Antibody Fv design against a mycobacterial F420H(2)-dependent quinone reductase

The starting design is an antibody Fv, a heavy and a light variable domain, modelled against the F420H(2)-dependent quinone reductase of Mycobacteriaceae. Nothing here is measured experimentally; all structures and binding effects are computational predictions.

Target sequence: MSSAVVTPELLLVSTGAKTGRRRTTPLTYFTDGDRAVVVASNYGGSRHPAWYYNVLANPRVTISAGGYTGTFVGHEASGAERDRLWNLAKSFIPSYADYERLAGGRTIPVLTFTETD

Starting Fv: VH: EVKLLESGPGLVAPSESLSITCTISGFSVDEPGVSWIRQPPGKGLEWLGVIYLADDPSFNSLFKSRLSITRDNSKSQVFLEMDSLQTDDTAMYYCAKDKDTYGPAYWGQGTSVTVSS VL: EIVMTQSPKFMSTSIGDRVNITCKATQNTWIDITWYQQKPGQSPQALIFLASLRSTGVPARFTGSGSGTDFTLTINNVKSEDLADYFCLQDNDDLDTFGSGTKLEIK

Numbering runs sequentially along each chain. Antibody residues are labelled heavy or light, and unlabelled residues belong to the target.

The Fv sits across several target strands and the loop containing K18 and T19. In CDR-H2, heavy Y52 rests on G20 and R21, heavy L53 pairs its backbone with that of T19, and heavy S58 hydrogen-bonds to R21. In CDR-H3, heavy T101 lies against V13 and S14 and hydrogen-bonds to T62. R22 forms salt bridges with heavy D98 and light D91, and a hydrogen bond with the backbone of heavy Y102.

Alongside, light W30 covers L11, T24 and P26, light I31 touches L11, and light D32 hydrogen-bonds to T24. Light L50 and light L53 rest on T62 and T69, respectively. Each mutant is built on and compared with the template, the best design so far.

1. With heavy D98Q/light L95S, computed binding goes up sharply. Heavy 98, in CDR-H3, gives up its salt bridge with R22, and the glutamine only grazes G20. Light 95, in CDR-L3, has no steady contact before or after. These contacts do not explain the gain, and neither substitution can be credited alone. Both enter the template.

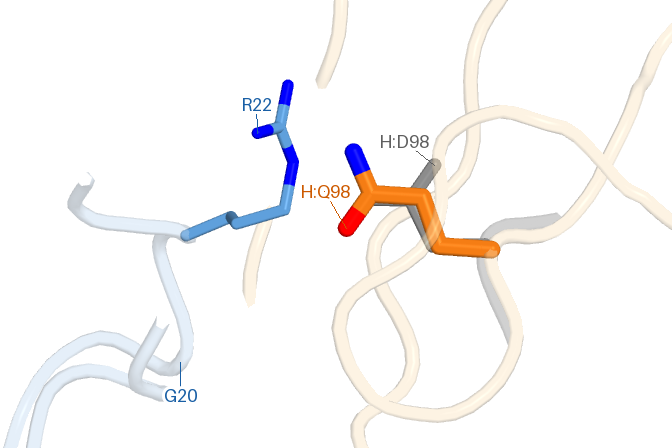
Heavy D98Q near G20 and R22, with the old side chain gray, the new one orange and target residues blue. Dashes in these pictures mark polar contacts in a single prediction; the text goes by what most predictions agree on, which may be fewer bonds.

2. Heavy G33P/light L50D sends computed binding far down. The model can no longer place the Fv reliably. In the template, heavy G33 in CDR-H1 has no steady contact, whereas light L50 in CDR-L2 rests on T62. The lost leucine contact is a suspect, but this pair cannot separate the substitutions.

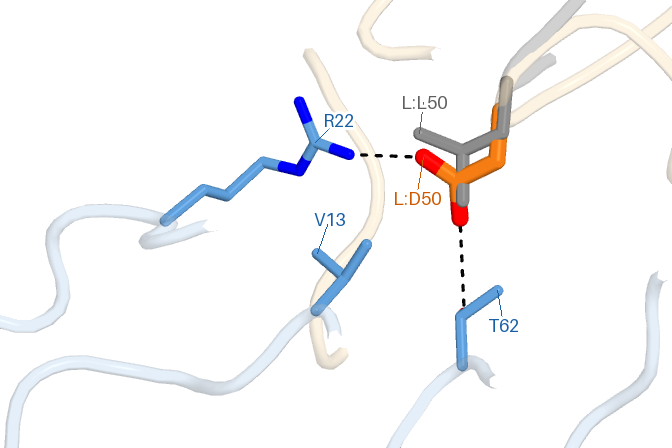
Light L50D with target residues V13, R22 and T62.

3. For light L50D alone, computed binding goes down steeply. The pose is again uncertain, so this substitution is enough to do the damage. Aspartate is shorter than leucine and costly to strip of water, which probably makes it a poor cover for T62.

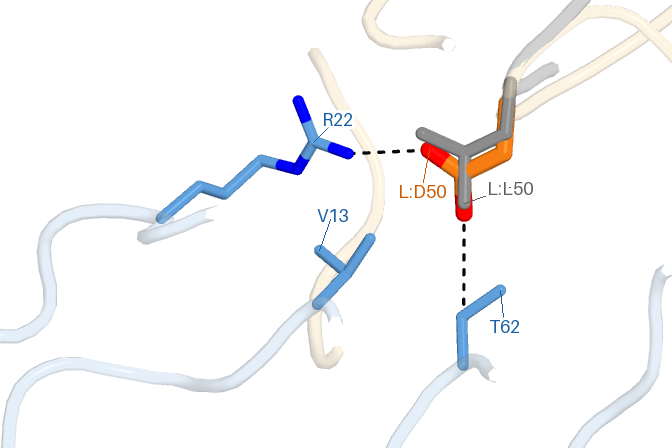
Light L50D beside V13, R22 and T62 of the target.

4. Light D91T takes computed binding a long way down. In the template, this CDR-L3 residue holds R22 through a salt bridge and a backbone hydrogen bond. The mutant has no dependable pose, but threonine cannot balance an arginine's charge, so the aspartate is likely an anchor.

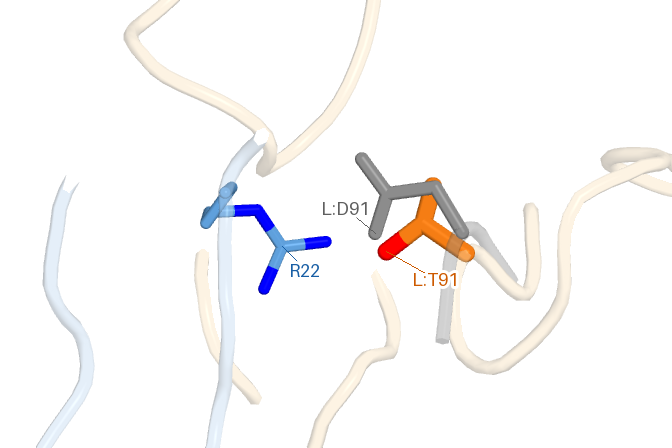
Light D91T near R22, with the mutant laid onto the template's pose.

5. Computed binding goes up with heavy G33P/D100S. The proline now lies against G20, taking over from heavy Y52. In CDR-H3, heavy 100 trades a salt bridge with R60 for a backbone hydrogen bond to T15. Heavy Q98 also gains a hydrogen bond to the G20 backbone and contact with R22, and heavy L53 settles against T19. A closer fit around the target loop may explain the gain, though the credit cannot be divided. Both substitutions are carried forward.

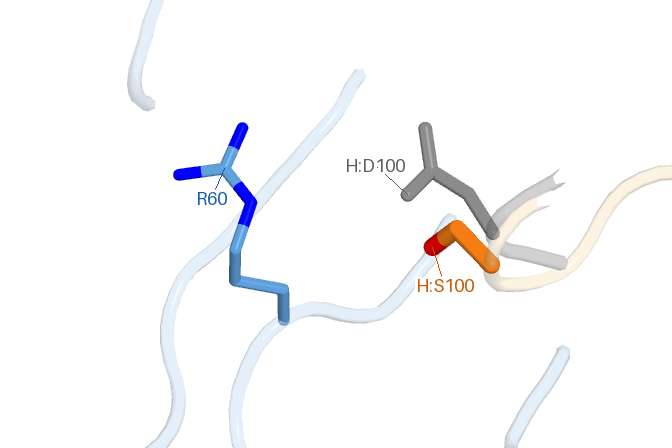
Heavy D100S with target residue R60.

6. Heavy Y52W/T101R brings computed binding well down. The tryptophan keeps the tyrosine's contact with R21 but loses T19. The arginine still hydrogen-bonds to T62 and adds bonds to the R60 backbone and to R22, yet it leaves S14 and puts positive charge near R60. Heavy Q98 also loses R22, and heavy S100 loses T15. Repulsion or bulk may outweigh the new bonds.

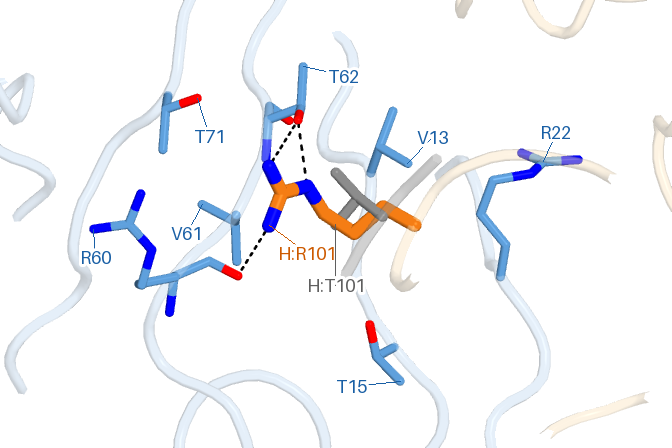
Heavy T101R among V13, T15, R22, R60, V61, T62 and T71.

7. With light I31W, computed binding goes down heavily. The template's isoleucine, in CDR-L1, fits against L11 and V13, and no reliable pose emerges with tryptophan. Both side chains are hydrophobic, so the likely problem is the size and shape of the indole ring.

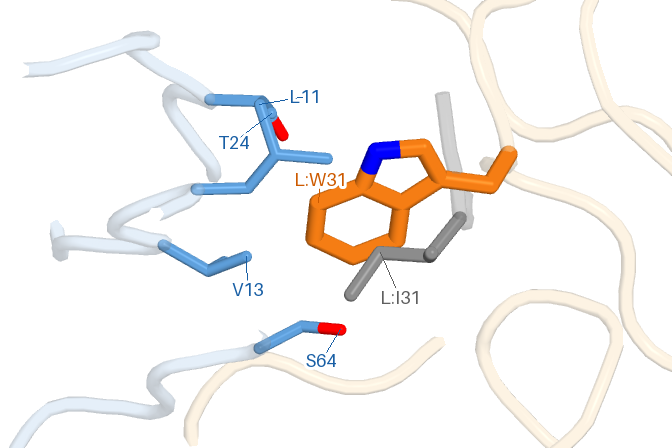
Light I31W with L11, V13, T24 and S64.

8. Heavy A54E/Y102H leaves computed binding about level. The alanine only brushes K18 and T19, while the glutamate lies against K18 without forming a salt bridge. Histidine keeps the tyrosine's bond to R22, as one might expect of a backbone interaction. Heavy S100 loses its bond to T15. Both positions seem tolerant, unless the effects cancel, and the template stays.

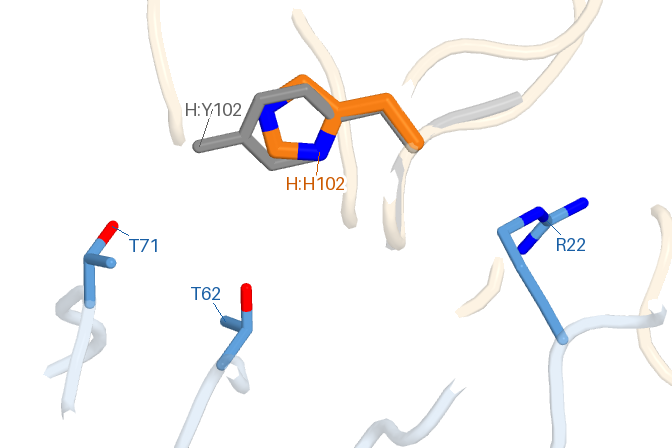
Heavy Y102H with R22, T62 and T71.

9. Heavy Q98A makes computed binding go down. Alanine keeps neither the hydrogen bond to the G20 backbone nor the contact with R22. Heavy T101 also slips off V61, although light D32 gains contact with R22. This single substitution suggests that glutamine's reach and amide group are useful here.

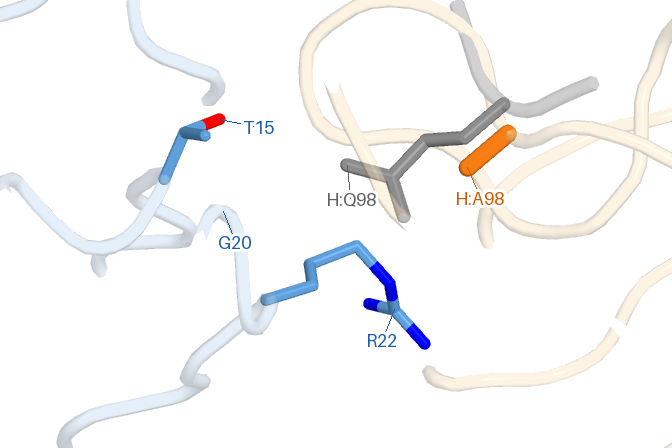
Heavy Q98A near T15, G20 and R22.

10. Computed binding goes far down with heavy T101V. Valine has nearly threonine's shape, with a methyl in place of the hydroxyl. It keeps V13 and S14 and gains contacts with R22, but loses V61 and the hydrogen bond to T62. Heavy S100 also lets go of T15. So close a comparison points to the hydroxyl as important.

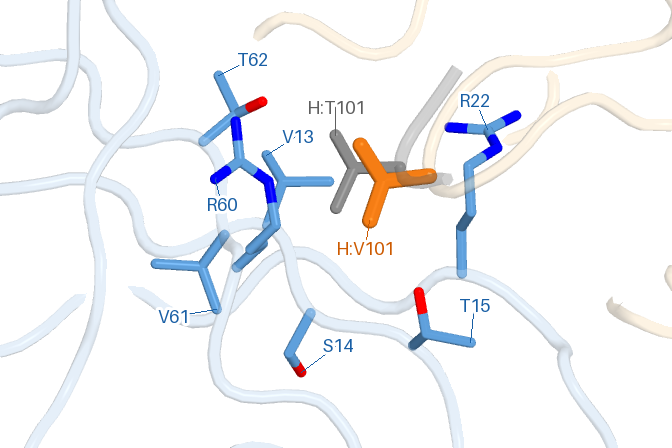
Heavy T101V among V13, S14, T15, R22, R60, V61 and T62.

11. Under heavy P33H/light D94F, computed binding goes down a great deal. Histidine replaces the proline's contact on G20 with a hydrogen bond to its backbone, while heavy Q98 loses both G20 and R22, and heavy S100 loses T15. In CDR-L3, phenylalanine touches R21 where aspartate formed a salt bridge, and light D93 gains a backbone bond to R21. Displacing the glutamine or removing the charge pair could each be costly.

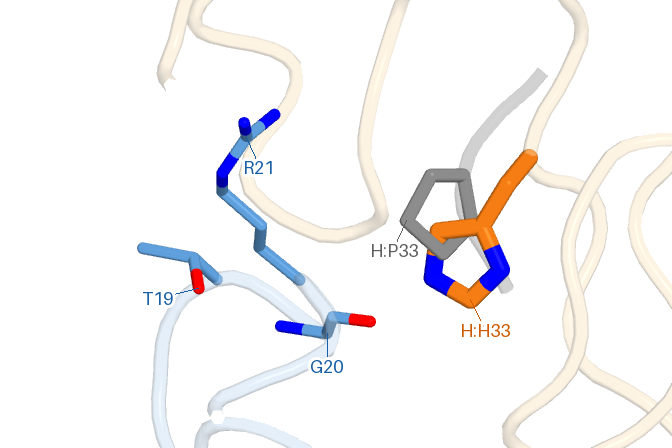
Heavy P33H beside T19, G20 and R21.

12. Heavy Q98E drives computed binding sharply down. Glutamate forms a salt bridge with R22, as the original aspartate did, but cannot donate glutamine's hydrogen bond to the G20 backbone. Heavy P33 loses G20, heavy S100 loses T15, and heavy T101 loses V61. With light D91 already serving R22, another acid may cost more in fit than it returns in attraction.

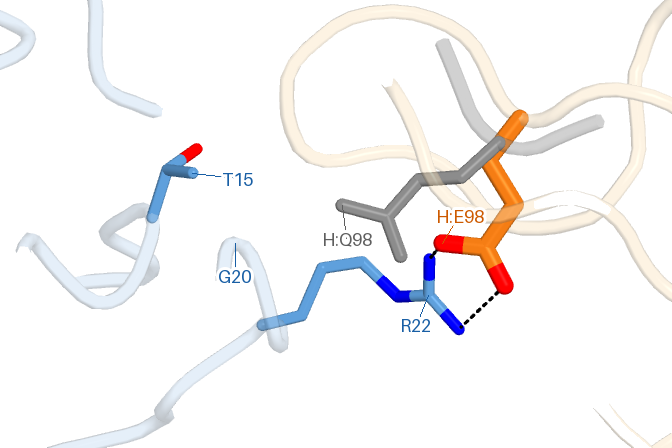
Heavy Q98E near T15, G20 and R22.

13. Heavy P33G/Y52I also sees computed binding go far down. The restored glycine leaves G20, and the isoleucine touches G20 and R21 where tyrosine touched T19 and R21. Heavy L53 loses its backbone pairing with T19, and heavy Q98 loses G20 and R22. New contacts from heavy S58 to R21 and heavy T101 to R22 apparently do not compensate. Either substitution could be unsettling the grip on the loop.

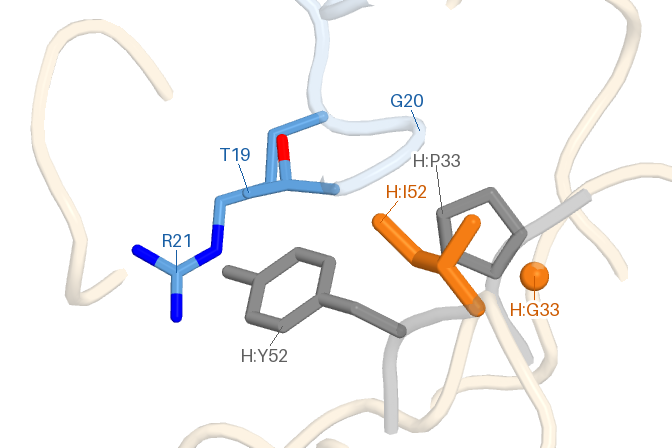
Heavy Y52I and heavy P33G with T19, G20 and R21.

14. With heavy P32G, computed binding goes up. Neither residue at this CDR-H1 position has a steady target contact, so the effect is presumably indirect. Heavy A54 gains contact with K18, while heavy S100 loses its bond to T15. A flexible glycine before heavy P33 may let the neighbouring loops settle better. This mutant becomes the template.

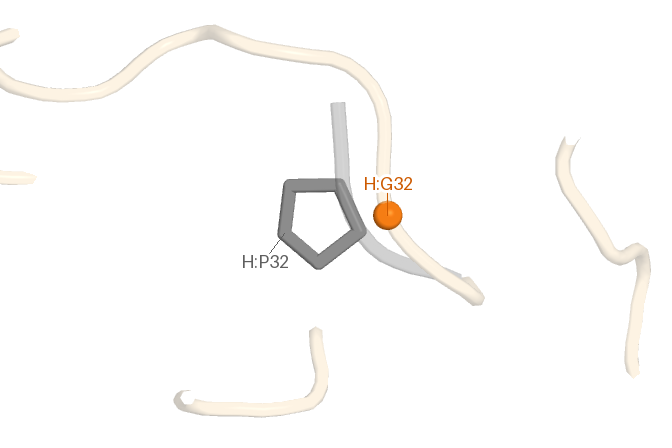
Heavy P32G, with no target residue close enough to be drawn.

15. Heavy L53G/G103P pulls computed binding far down. The leucine lay against T19 and G20, but glycine only skims T19 and loses the backbone pairing too. In CDR-H3, proline gives up the faint contact of heavy G103 with R22. Heavy Q98 loses G20 and R22, and heavy T101 loses V13. Loosening one loop and constraining the other may both contribute.

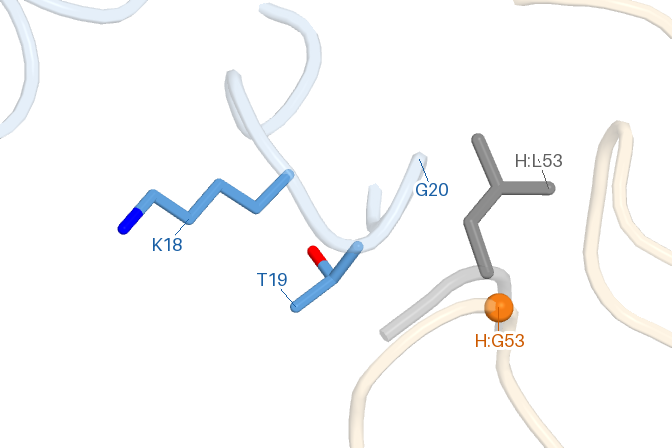
Heavy L53G beside K18, T19 and G20.

16. Computed binding goes down steeply with heavy G103P/light W30R. The model finds no convincing placement. Arginine is probably a poor replacement for the broad ring covering L11, T24 and P26. However, the proline, replacing a glycine at the edge of R22, also appears in the previous mutant, so the cause remains unresolved.

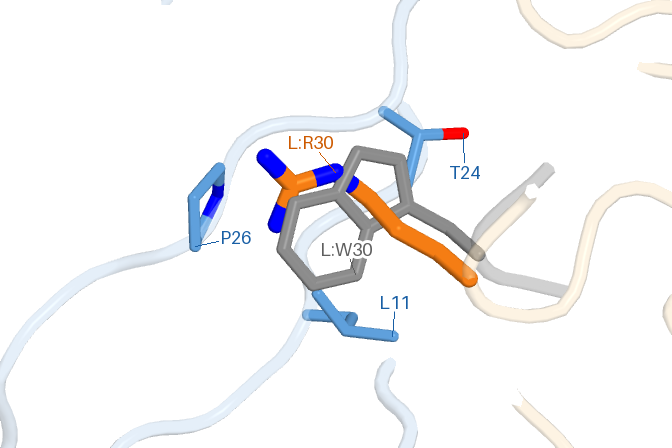
Light W30R with L11, T24 and P26.

17. For heavy T101Y/G103W, computed binding goes a long way down. Tyrosine lies against N58 and R60, abandoning the threonine's contacts with V13, S14, V61, R22 and T62. The tryptophan has no steady contact. Heavy P33 and heavy Q98 lose G20, and heavy A54 loses K18. The large rings probably do not fit where the small residues sat.

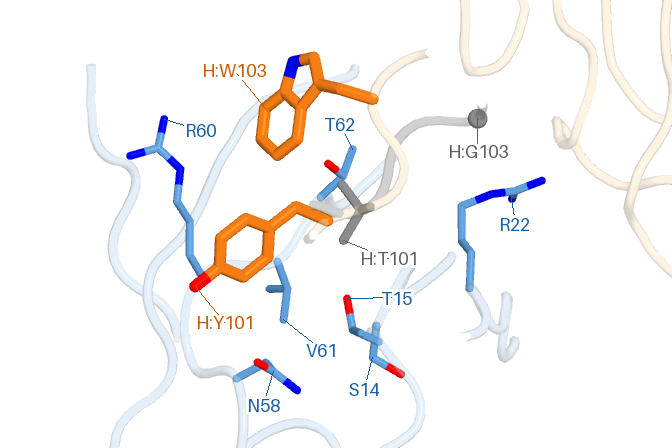
Heavy T101Y/G103W with S14, T15, R22, N58, R60, V61 and T62.

The best design overall is mutant 14, which carries heavy P32G/G33P/D98Q/D100S and light L95S. Its computed binding is far above that of the start, and its interface is predicted with confidence.

Final Fv: VH: EVKLLESGPGLVAPSESLSITCTISGFSVDEGPVSWIRQPPGKGLEWLGVIYLADDPSFNSLFKSRLSITRDNSKSQVFLEMDSLQTDDTAMYYCAKQKSTYGPAYWGQGTSVTVSS VL: EIVMTQSPKFMSTSIGDRVNITCKATQNTWIDITWYQQKPGQSPQALIFLASLRSTGVPARFTGSGSGTDFTLTINNVKSEDLADYFCLQDNDDSDTFGSGTKLEIK

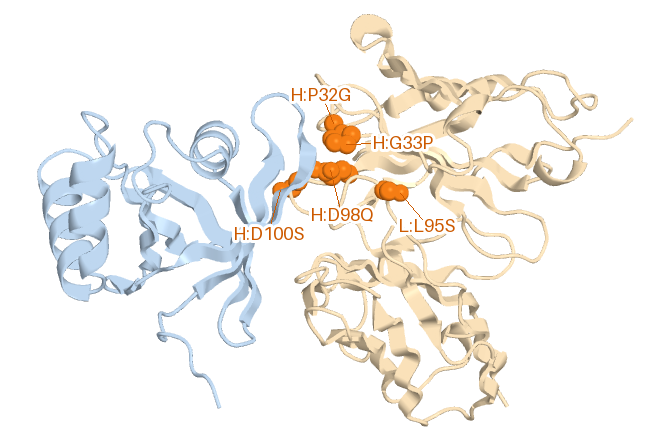
The final complex, with the target pale blue, the Fv pale orange and side chains that differ from the start as orange spheres.

The predictions favor a binder that surrounds R22 with complementary groups: aspartates at light 91 and light 32, and a neutral glutamine at heavy 98 that also bonds to the G20 backbone. Heavy 101 is best served by threonine, small enough to fit against V13, S14 and V61 and able to hydrogen-bond to T62. Moderately sized hydrophobic residues at light 31 and light 50 suit the surface formed by L11, V13 and T62.

Around K18 to R21, the favored arrangement is heavy P33, Y52 and L53, with glycine at heavy 32. Light W30 over L11, T24 and P26 and light D94 opposite R21 also look worth keeping. Apart from the glycine, support for these choices comes from contacts and paired substitutions, so it is less direct.

The predictions argue against an acid at heavy 98 or light 50, loss of the charge at light 91 or the hydroxyl at heavy 101, and a bulky ring at light 31. Large residues at heavy 101 and replacements for heavy G103 are also suspect, though tested only in pairs. On this arginine-rich surface, an extra salt bridge is not favored when it comes at the expense of close fit.